# Antibody variants against a Vibrio transcriptional antiterminator

Target, a transcriptional antiterminator from Vibrio: MISCDKYDFIELACLFKLKVSLAMLSGEQIEGVAHNTKIGADRVEYLILTHWVVDETDAKETAVRLDDIHTMSAKTPNPHFTTIHINDV

Starting Fv, with heavy (HC) and light (LC) chains each numbered sequentially: VH: EVQLVQSGAEVKKPGSSVKVSCKASGGLFRFYAYSWVRQAPGQGLEWMGAILHLLGTTNYAQKFQGRVTITADESTSTAYMELSSLRSEDTAVYYCARDYGLTPVLEYWGQGTLVTVSS VL: NFMLTQPHSVSESPGKTVTISCTRSSGSIDDSTVQWYQQRPGSAPTTVIYENSKRPSGVPDRFSGSIDSSSNSASLTISGLKTEDEADYYCQSYDFSINSFIFGGGTKLTVL

Predicted starting complex, target first:
């Protein structure tokens, strides 16, 4: 379970629908627009990313466990941050 | 509806300091960045600096580095700008403005606070 | 570090079209977005264009913004001019290398 201030950074990204790149603890990289968070049926908290597929009319959603995120980087430049560390390796 | 309400006009002597407040409505204060922009009489807009409380980040324009201090109080949803070592050239209307979503866009502006520096 | 240069004043008759330029002195105008603010006498600025060409809700579509990469400039165009458009107009961009908002010097629009 991530700390409250780390959760606040996730909430910030969702509030402003930021385009983000997630570096996962596994080494995988996942990109998308931060949409919201939700608690799954497993009682685990997820970040919901949306992303557009060029050949489709609807955005796709990807659910990412908050506990699996190493860093979150802004893909849309902003005045305040580039990368936030969520969980330690 | 978001409103930014600033403190009242001030008359100051050279060499003193002024602290202007900007109270934000609409909630979520810690998630928004607040900029301070001043405008001398008959002159253009001049950005002074900004604060984002959540990240603990403060950025100052080079011209004001060392004289300006920007702070925030989440419990009162209020941003502050303090300008020290006042000179007559610091006579201006001081605006606070809230950015939109961590973008370089100033979405909402306070009503402005006139600071007059005279002997 | 760059500057944004605007004409000091422009004027045009009601019903006509005016264009206010905003030229970036160094680096590319495309490196950051350009915003435009309207300021009526005695009032705080308000946003009329953001992200180069987008209008906030409530801003009429006769306000438009554009970028010209070849002249390294942005433009605010106001068609169907009304007397209520008489104001000062500021362009603004952002310099990520110094984390600063950069304003143009402002343009006084007179509607005669």
């Amino acid at each position: 379970m991530i700390s409250c201030d780390k959760y606040d950074f996730i909430e910030l990204a969702c509030l402003f629908k930021l385009k983000v790149s997630l570096a996962m603890l596994s080494g995988e990289q996942i990109e998308g627009v931060a949409h919201n968070t939700k608690i799954g049926a497993d009682r685990v908290e997820y970040l919901i990313l949306t992303h557009w597929v060029v050949d489709e009319t609807d955005a796709k959603e990807t659910a990412v466990r908050l506990d699996d995120i190493h860093t979150m980087s802004a893909k849309t430049p902003n005045p305040h941050f580039t990368t936030i560390h969520i969980n330690d390796v | 509806e978001v409103q930014l309400v600033q403190s009242g006009a001030e008359v100051k002597k050279p060499g003193s300091s002024v602290k202007v407040s900007c109270k934000a409505s609409g909630g979520l204060f810690r998630f928004y960045a607040y900029s301070w922009v001043r405008q001398a009489p008959g002159q253009g807009l001049e950005w002074m600096g900004a604060i984002l409380h959540l990240l603990g980040t403060t950025n100052y324009a080079q011209k004001f580095q060392g004289r300006v201090t920007i702070t925030a109080d989440e419990s009162t949803s209020t941003a502050y700008m303090e300008l020290s070592s006042l000179r007559s050239e610091d006579t201006a209307v001081y605006y606070c403005a809230r950015d939109y979503g961590l973008t370089p866009v100033l979405e909402y502006w306070g009503q402005g606070t006139l600071v007059t520096v005279s002997s | 570090n760059f500057m944004l240069t605007q004409p000091h004043s422009v004027s045009e008759s009601p019903g006509k079209t005016v264009t206010i330029s905003c030229t970036r002195s160094s680096g590319s105008i495309d490196d950051s977005t350009v915003q435009w603010y309207q300021q009526r006498p005695g009032s705080a600025p308000t946003t009329v264009i953001y992200e180069n060409s987008k209008r906030p809700s409530g801003v009429p579509d006769r306000f438009s913004g554009s970028i010209d990469s070849s002249s390294n400039s942005a433009s605010l165009t106001i068609s169907g001019l009304k007397t209520e458009d008489e104001a000062d107009y500021y362009c603004q961009s952002y310099d990520f290398s110094i984390n600063s908002f950069i304003f143009g010097g402002g343009t006084k629009l007179t509607v005669l």

All structures and binding effects described here are computed, and none has been measured.

## HC T57D

The HC T57D variant's affinity for the target is estimated to be far lower than that of the starting design, which remains the parent sequence. HC T57, in CDR-H2, only grazes target H80, yet with aspartate there the complex cannot be modelled reliably. So light a contact hardly explains the loss, though a carboxylate may be costly to desolvate at this edge.

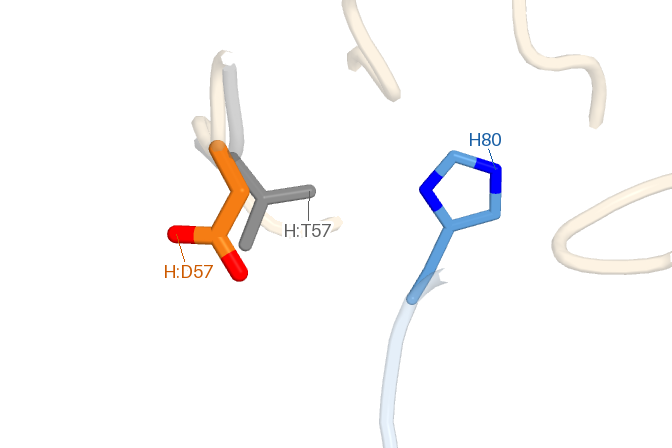
HC T57D laid onto the parent pose near target H80, with the old side chain gray, the new one orange and target residues blue. In every panel, a dashed line is a polar contact in that particular model; the description keeps to bonds found in a majority of the models.

## HC L102M/LC Y94R

HC L102M/LC Y94R is a large predicted regression from the parent sequence. HC L102, in CDR-H3, sits among target L12, F16, N78, H80 and F81, while LC Y94, in CDR-L3, lies against target P79. The variant has no dependable pose. Flexible methionine may fill the site less well, or arginine may be a poor substitute for a ring against proline.

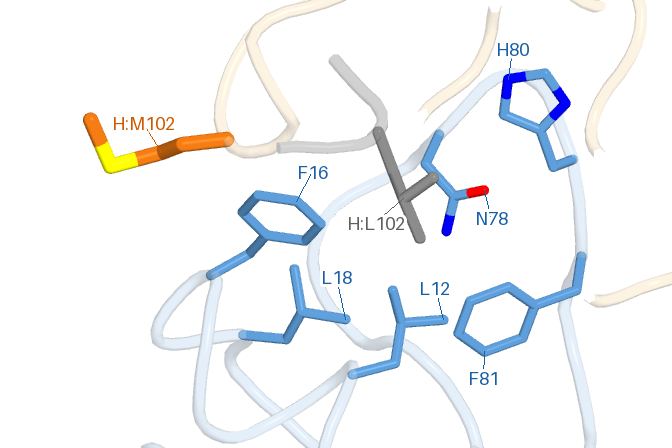
HC L102M overlaid on the parent pose, among target L12, F16, L18, N78, H80 and F81.

## HC Y32F/L52Y

Compared with the parent sequence, HC Y32F/L52Y is expected to produce much looser binding. HC Y32, in CDR-H1, rests on target F16, and HC L52, in CDR-H2, on target H80. One mutation removes a hydroxyl and the other adds a bulky phenol. With no trustworthy model of the complex, either could be responsible.

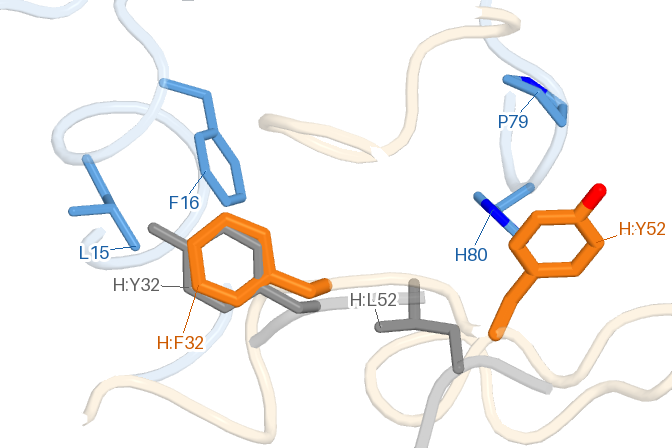
HC Y32F/L52Y overlaid on the parent pose, with target L15, F16, P79 and H80.

## HC D99T

What HC D99T does to predicted binding is essentially nothing, and the parent sequence stays. HC D99, in CDR-H3, just brushes target H80. Threonine makes no lasting contact, while HC F31 picks up target F16. The charge at this position appears dispensable.

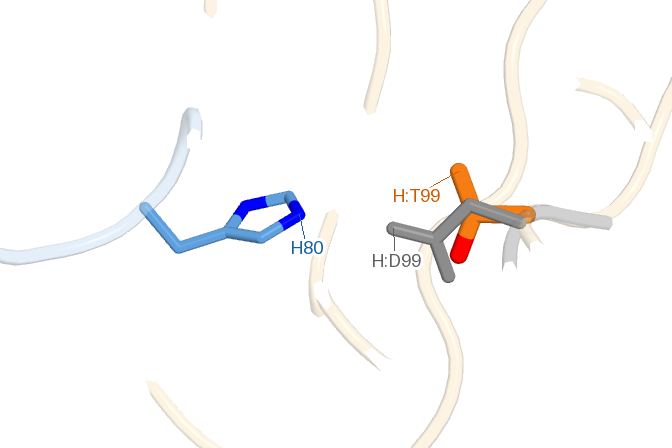
HC D99T beside target H80.

## HC Y32R/LC Y94R

HC Y32R/LC Y94R is predicted to weaken binding greatly. The tyrosines lie against target F16 and P79 respectively, and with arginines in their place no convincing complex emerges. These nonpolar partners probably prefer a ring to a charged group, although the two effects cannot be separated.

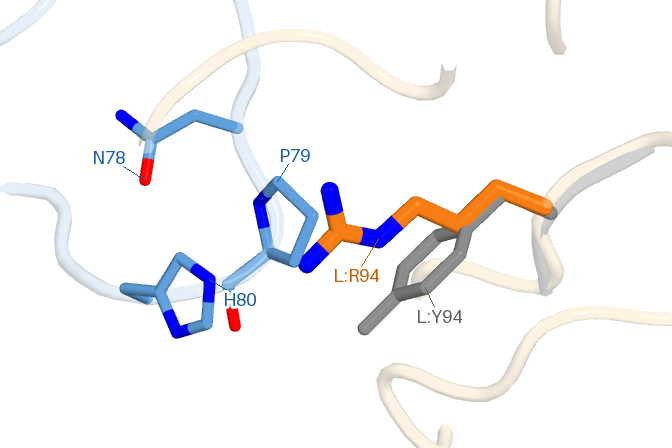
LC Y94R overlaid on the parent pose, with target N78, P79 and H80.

## HC G101I/LC F96A

Against the parent sequence, HC G101I/LC F96A computes as far weaker. HC G101, in CDR-H3, skims target F16 and L18, and LC F96, in CDR-L3, covers target P77 and N78. The variant cannot be placed with confidence. Isoleucine may crowd or reshape a loop that relies on glycine, and alanine removes the ring that meets the target.

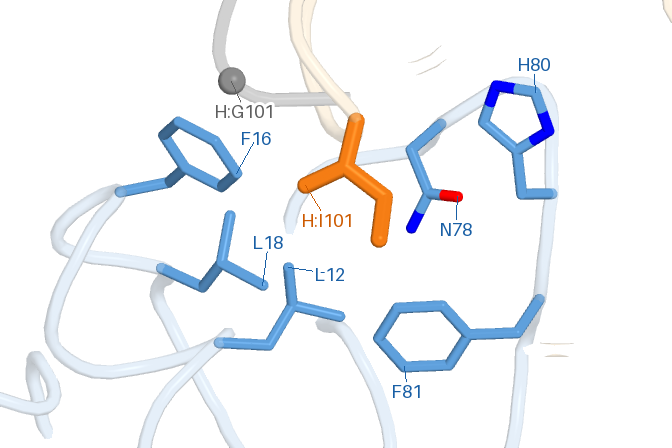
HC G101I overlaid on the parent pose, with target residues including F16 and L18.

## HC L102V/LC F96D

The affinity of HC L102V/LC F96D is estimated to fall far below that of the parent sequence. Its binding geometry is uncertain, so only the old contacts guide us. Valine may be too short to reach target L12, F16 and F81 as HC L102 does, and aspartate puts a charge where LC F96 offers target P77 an aromatic surface.

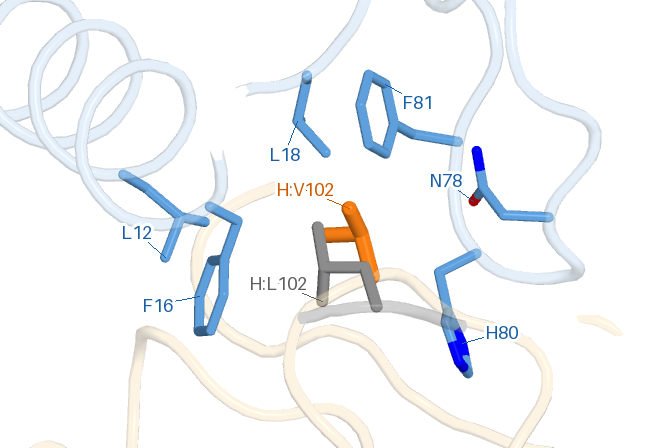
HC L102V with target L12, F16, L18, N78, H80 and F81.

## HC L28R/T57S

HC L28R/T57S is a predicted improvement and becomes the parent sequence. HC L28, in CDR-H1, leans on target L15. Arginine keeps that contact and adds a salt bridge to target E11, one helical turn away, which suits a side chain with an aliphatic stem and a charged tip. HC S57 touches target H80 as lightly as threonine does, and HC L55 gains target L12. The salt bridge is a plausible cause, but neither mutation is tested alone.

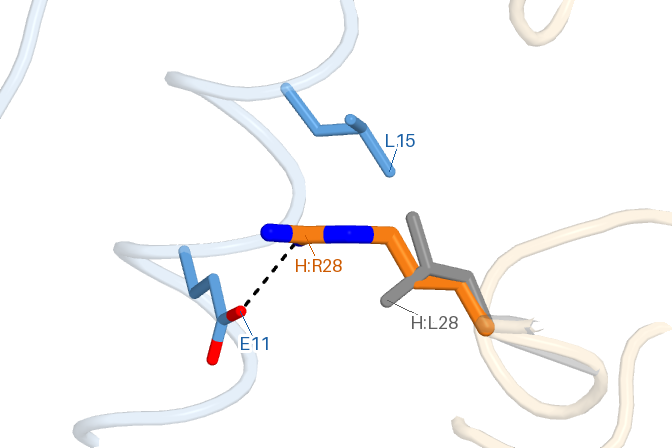
HC L28R with target E11 and L15.

## HC T58I

HC T58I produces tighter modelled binding than the parent sequence and is carried forward. Neither threonine nor isoleucine at this CDR-H2 position makes a persistent contact with the target. The neighbouring HC S57, however, now settles against target H80, so the effect may be indirect, through the way the loop is seated.

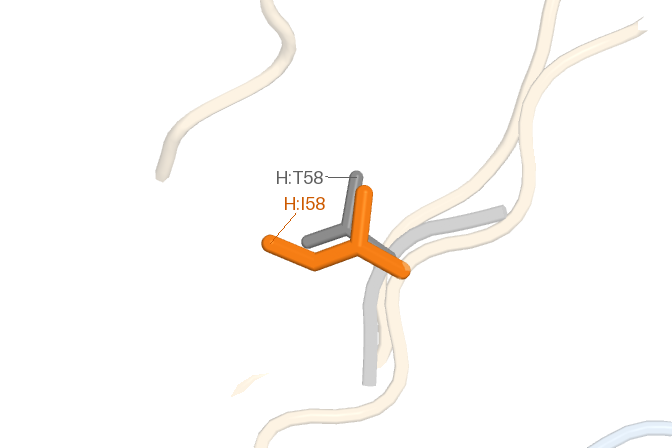
HC T58I, with no target residue near enough to draw.

## HC L52F/V105A

What HC L52F/V105A does to predicted binding is improve it, and both mutations join the parent sequence. HC F52 keeps leucine's contact with target H80 and also reaches target L12, spanning loop and helix. HC position 105, in CDR-H3, has no stable contact before or after.

Some contacts go: HC R28 leaves target L15, HC L54 leaves target L12, and HC N59 loses a hydrogen bond to the backbone of target P79. Better filling by the ring may outweigh these, though HC V105A could also contribute.

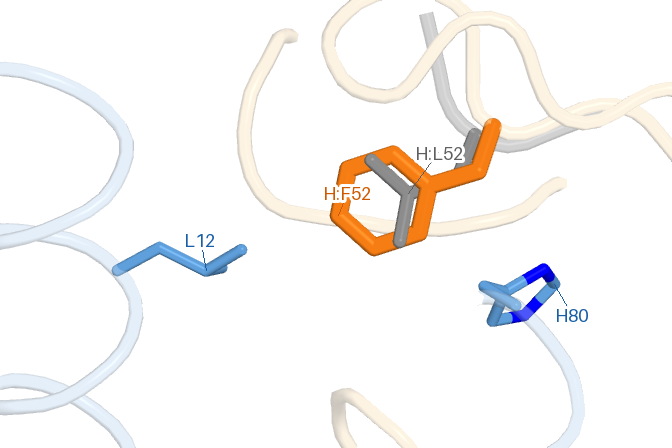
HC L52F with target L12 and H80.

## HC L54Y/LC F96A

The expected effect of HC L54Y/LC F96A is to weaken binding sharply. HC L54, in CDR-H2, lies against target D8 and F9, whereas tyrosine retains only F9. LC A96 loses hold of target P77 and N78.

The pose shifts, breaking the salt bridges from HC R28 to target E11 and HC R30 to target D8, and taking HC F31 off E11. New contacts, from HC L55 to target I84, HC L102 to target F9 and HC N59 to the target P79 backbone, apparently do not compensate. Either mutation could drive the movement.

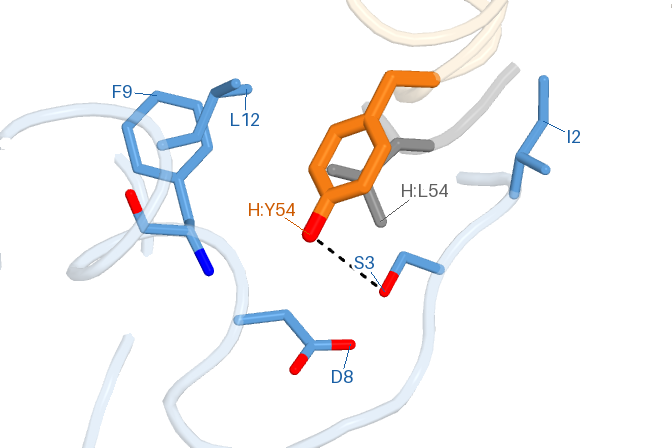
HC L54Y with target I2, S3, D8, F9 and L12.

## HC Y32W/Y100H

HC Y32W/Y100H is modelled as weaker than the parent sequence. HC W32 still meets target F16 but finds no new partner, and HC H100, in CDR-H3, loses tyrosine's glancing contact with that residue. HC L102 trades target L12 for H80, and HC R30 gains a salt bridge to target D5. Disturbed packing around target F16, from either mutation, may be the cost.

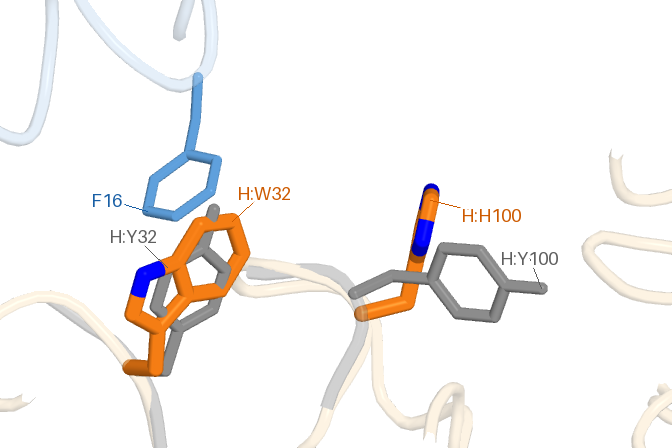
HC Y32W/Y100H with target F16.

## HC F52Y/LC Y94F

The HC F52Y/LC Y94F variant's estimated affinity is much lower than the parent sequence's. No reliable pose is found, although the changes amount to adding a hydroxyl near target L12 and H80 and removing one near target P79. Both variants with HC Y52 fare badly, suggesting that its hydroxyl is hard to accommodate, but each also strips a hydroxyl from another interface tyrosine.

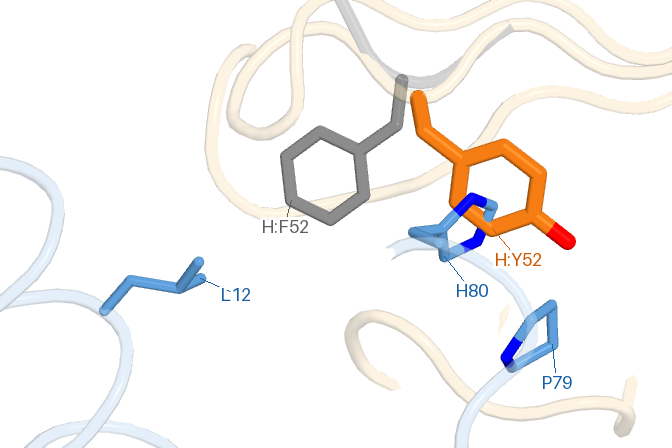
HC F52Y overlaid on the parent pose, with target L12, P79 and H80.

## HC F31M/S57M

For HC F31M/S57M, the prediction is a steep regression from the parent sequence. HC F31, in CDR-H1, spreads across target E11, L12 and L15, and methionine gives up L15. HC S57 hydrogen-bonds to target H80 in the parent sequence, whereas methionine only packs there, and HC A33 loses H80 as well.

HC R28 and R30 gain salt bridges to target D8 and D5 respectively, and HC L54 regains target L12. These seem insufficient to offset the loss of the ring and the hydroxyl together.

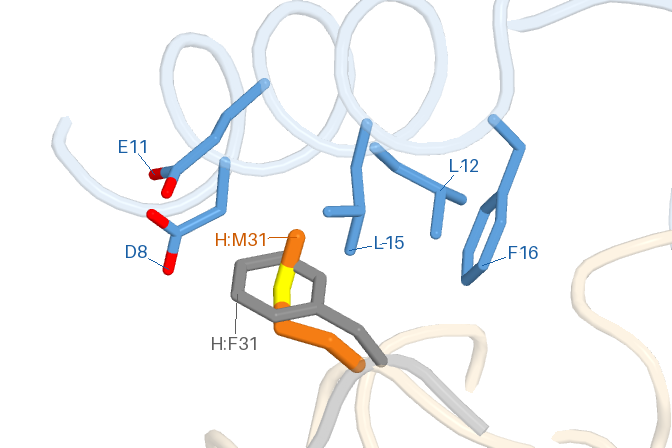
HC F31M with target D8, E11, L12, L15 and F16.

## HC F31L

HC F31L is computed to give looser binding than the parent sequence. Leucine holds target L12 and L15 but loses E11, and HC L102 exchanges target F16 for H80. The extra salt bridges to target D8 and D5 appear again. As a single mutation, this ties the loss to HC position 31, where a broad, flat ring probably covers the helix better than a branched chain.

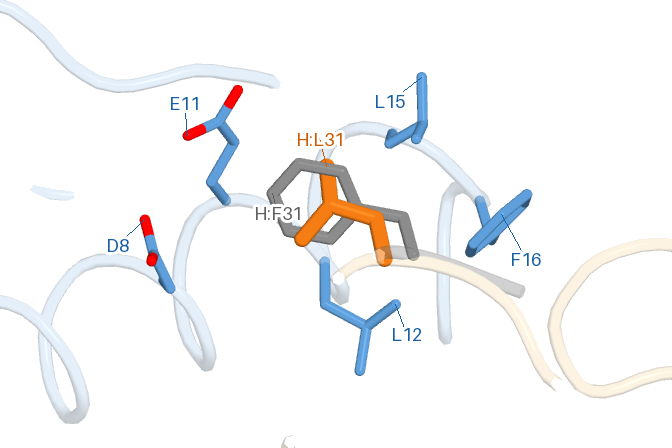
HC F31L with target D8, E11, L12, L15 and F16.

## HC L54V/Y100N

Relative to the parent sequence, HC L54V/Y100N greatly reduces predicted binding. The complex is too uncertain to read new contacts from. Valine may fall short of target D8 and F9, which HC L54 reaches, and asparagine removes a ring near target F16 that could also support CDR-H3.

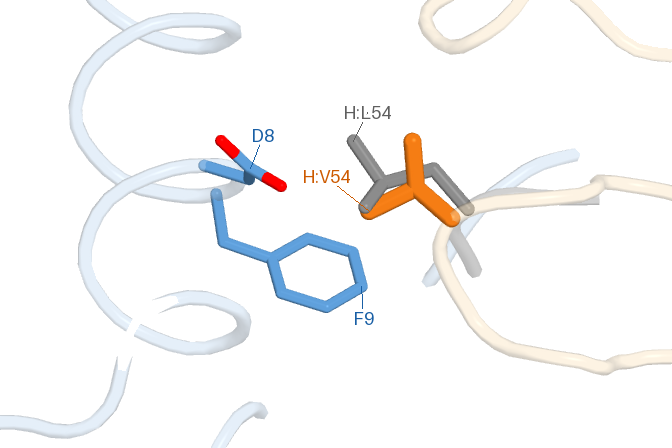
HC L54V with target D8 and F9.

## HC L55I/L102F

What HC L55I/L102F is expected to do to binding is weaken it. HC I55, in CDR-H2, keeps leucine's partners, target F9, L12, H80 and F81. HC F102 retains target L12, F16, L18, N78 and F81 and adds H80, while HC R30 gains a salt bridge to target D5.

However, target H80 loses its hydrogen bond with HC S57 and its packing with HC A33. The altered shapes may unsettle this histidine, so touching more residues need not mean fitting better.

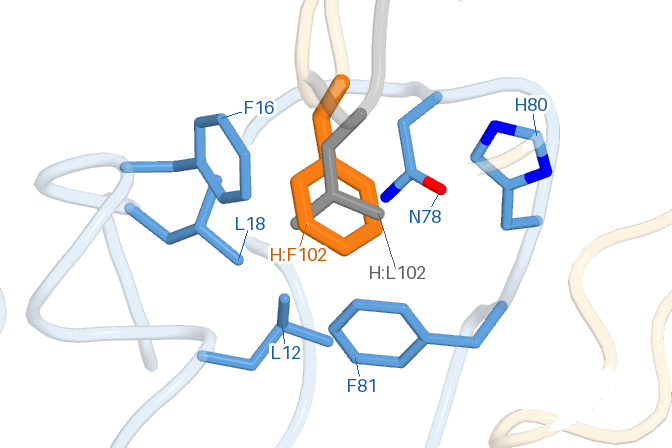
HC L102F with target L12, F16, L18, N78, H80 and F81.

## HC F52S/L55H

Set against the parent sequence, HC F52S/L55H is predicted to be much weaker. No credible bound arrangement emerges. Serine removes the ring spanning target L12 and H80, and histidine brings polar atoms to where HC L55 meets target F9, L12, H80 and F81. Either could undermine this largely hydrophobic centre.

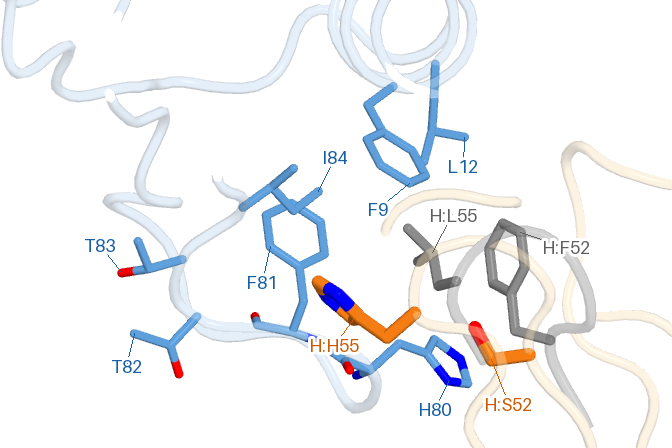
HC F52S/L55H overlaid on the parent pose, with target residues including F9, L12, H80 and F81.

## The overall best design and what the target favors

The best design carries HC L28R/L52F/T57S/T58I/V105A. Its interface is confidently modelled, and its predicted binding is far better than the starting design's.

Final sequence: VH: EVQLVQSGAEVKKPGSSVKVSCKASGGRFRFYAYSWVRQAPGQGLEWMGAIFHLLGSINYAQKFQGRVTITADESTSTAYMELSSLRSEDTAVYYCARDYGLTPALEYWGQGTLVTVSS VL: NFMLTQPHSVSESPGKTVTISCTRSSGSIDDSTVQWYQQRPGSAPTTVIYENSKRPSGVPDRFSGSIDSSSNSASLTISGLKTEDEADYYCQSYDFSINSFIFGGGTKLTVL

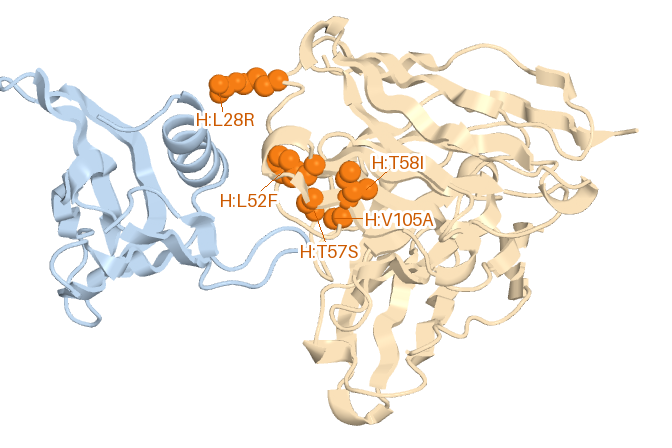
The whole final complex, with the target pale blue, the binder pale orange and side chains that differ from the start as orange spheres.

The predictions favor a closely fitted hydrophobic centre spanning the target's helical F9, L12, L15 and F16 and its loop residues H80 and F81. Phenylalanine serves best at HC 31 and 52, and leucine at HC 54, 55 and 102, with HC Y32 against target F16. Target H80 also receives packing from HC A33 and a hydrogen bond from the small HC S57, perhaps helped indirectly by HC I58.

At the edges, they favor arginines at HC 28 and 30 facing target E11 and D8, and rings against the target's prolines: HC P104 and LC Y94 on P79, and LC F96 on P77 and the adjacent N78.

The clearest things to avoid are aspartate at HC 57 and leucine at HC 31, each tested alone. Paired mutations argue, less directly, against polar groups in the centre, reshaping its leucines, and replacing the CDR-L3 aromatics with small or charged residues. In these models, extra salt bridges at the rim do not make up for a poorer fit in the middle.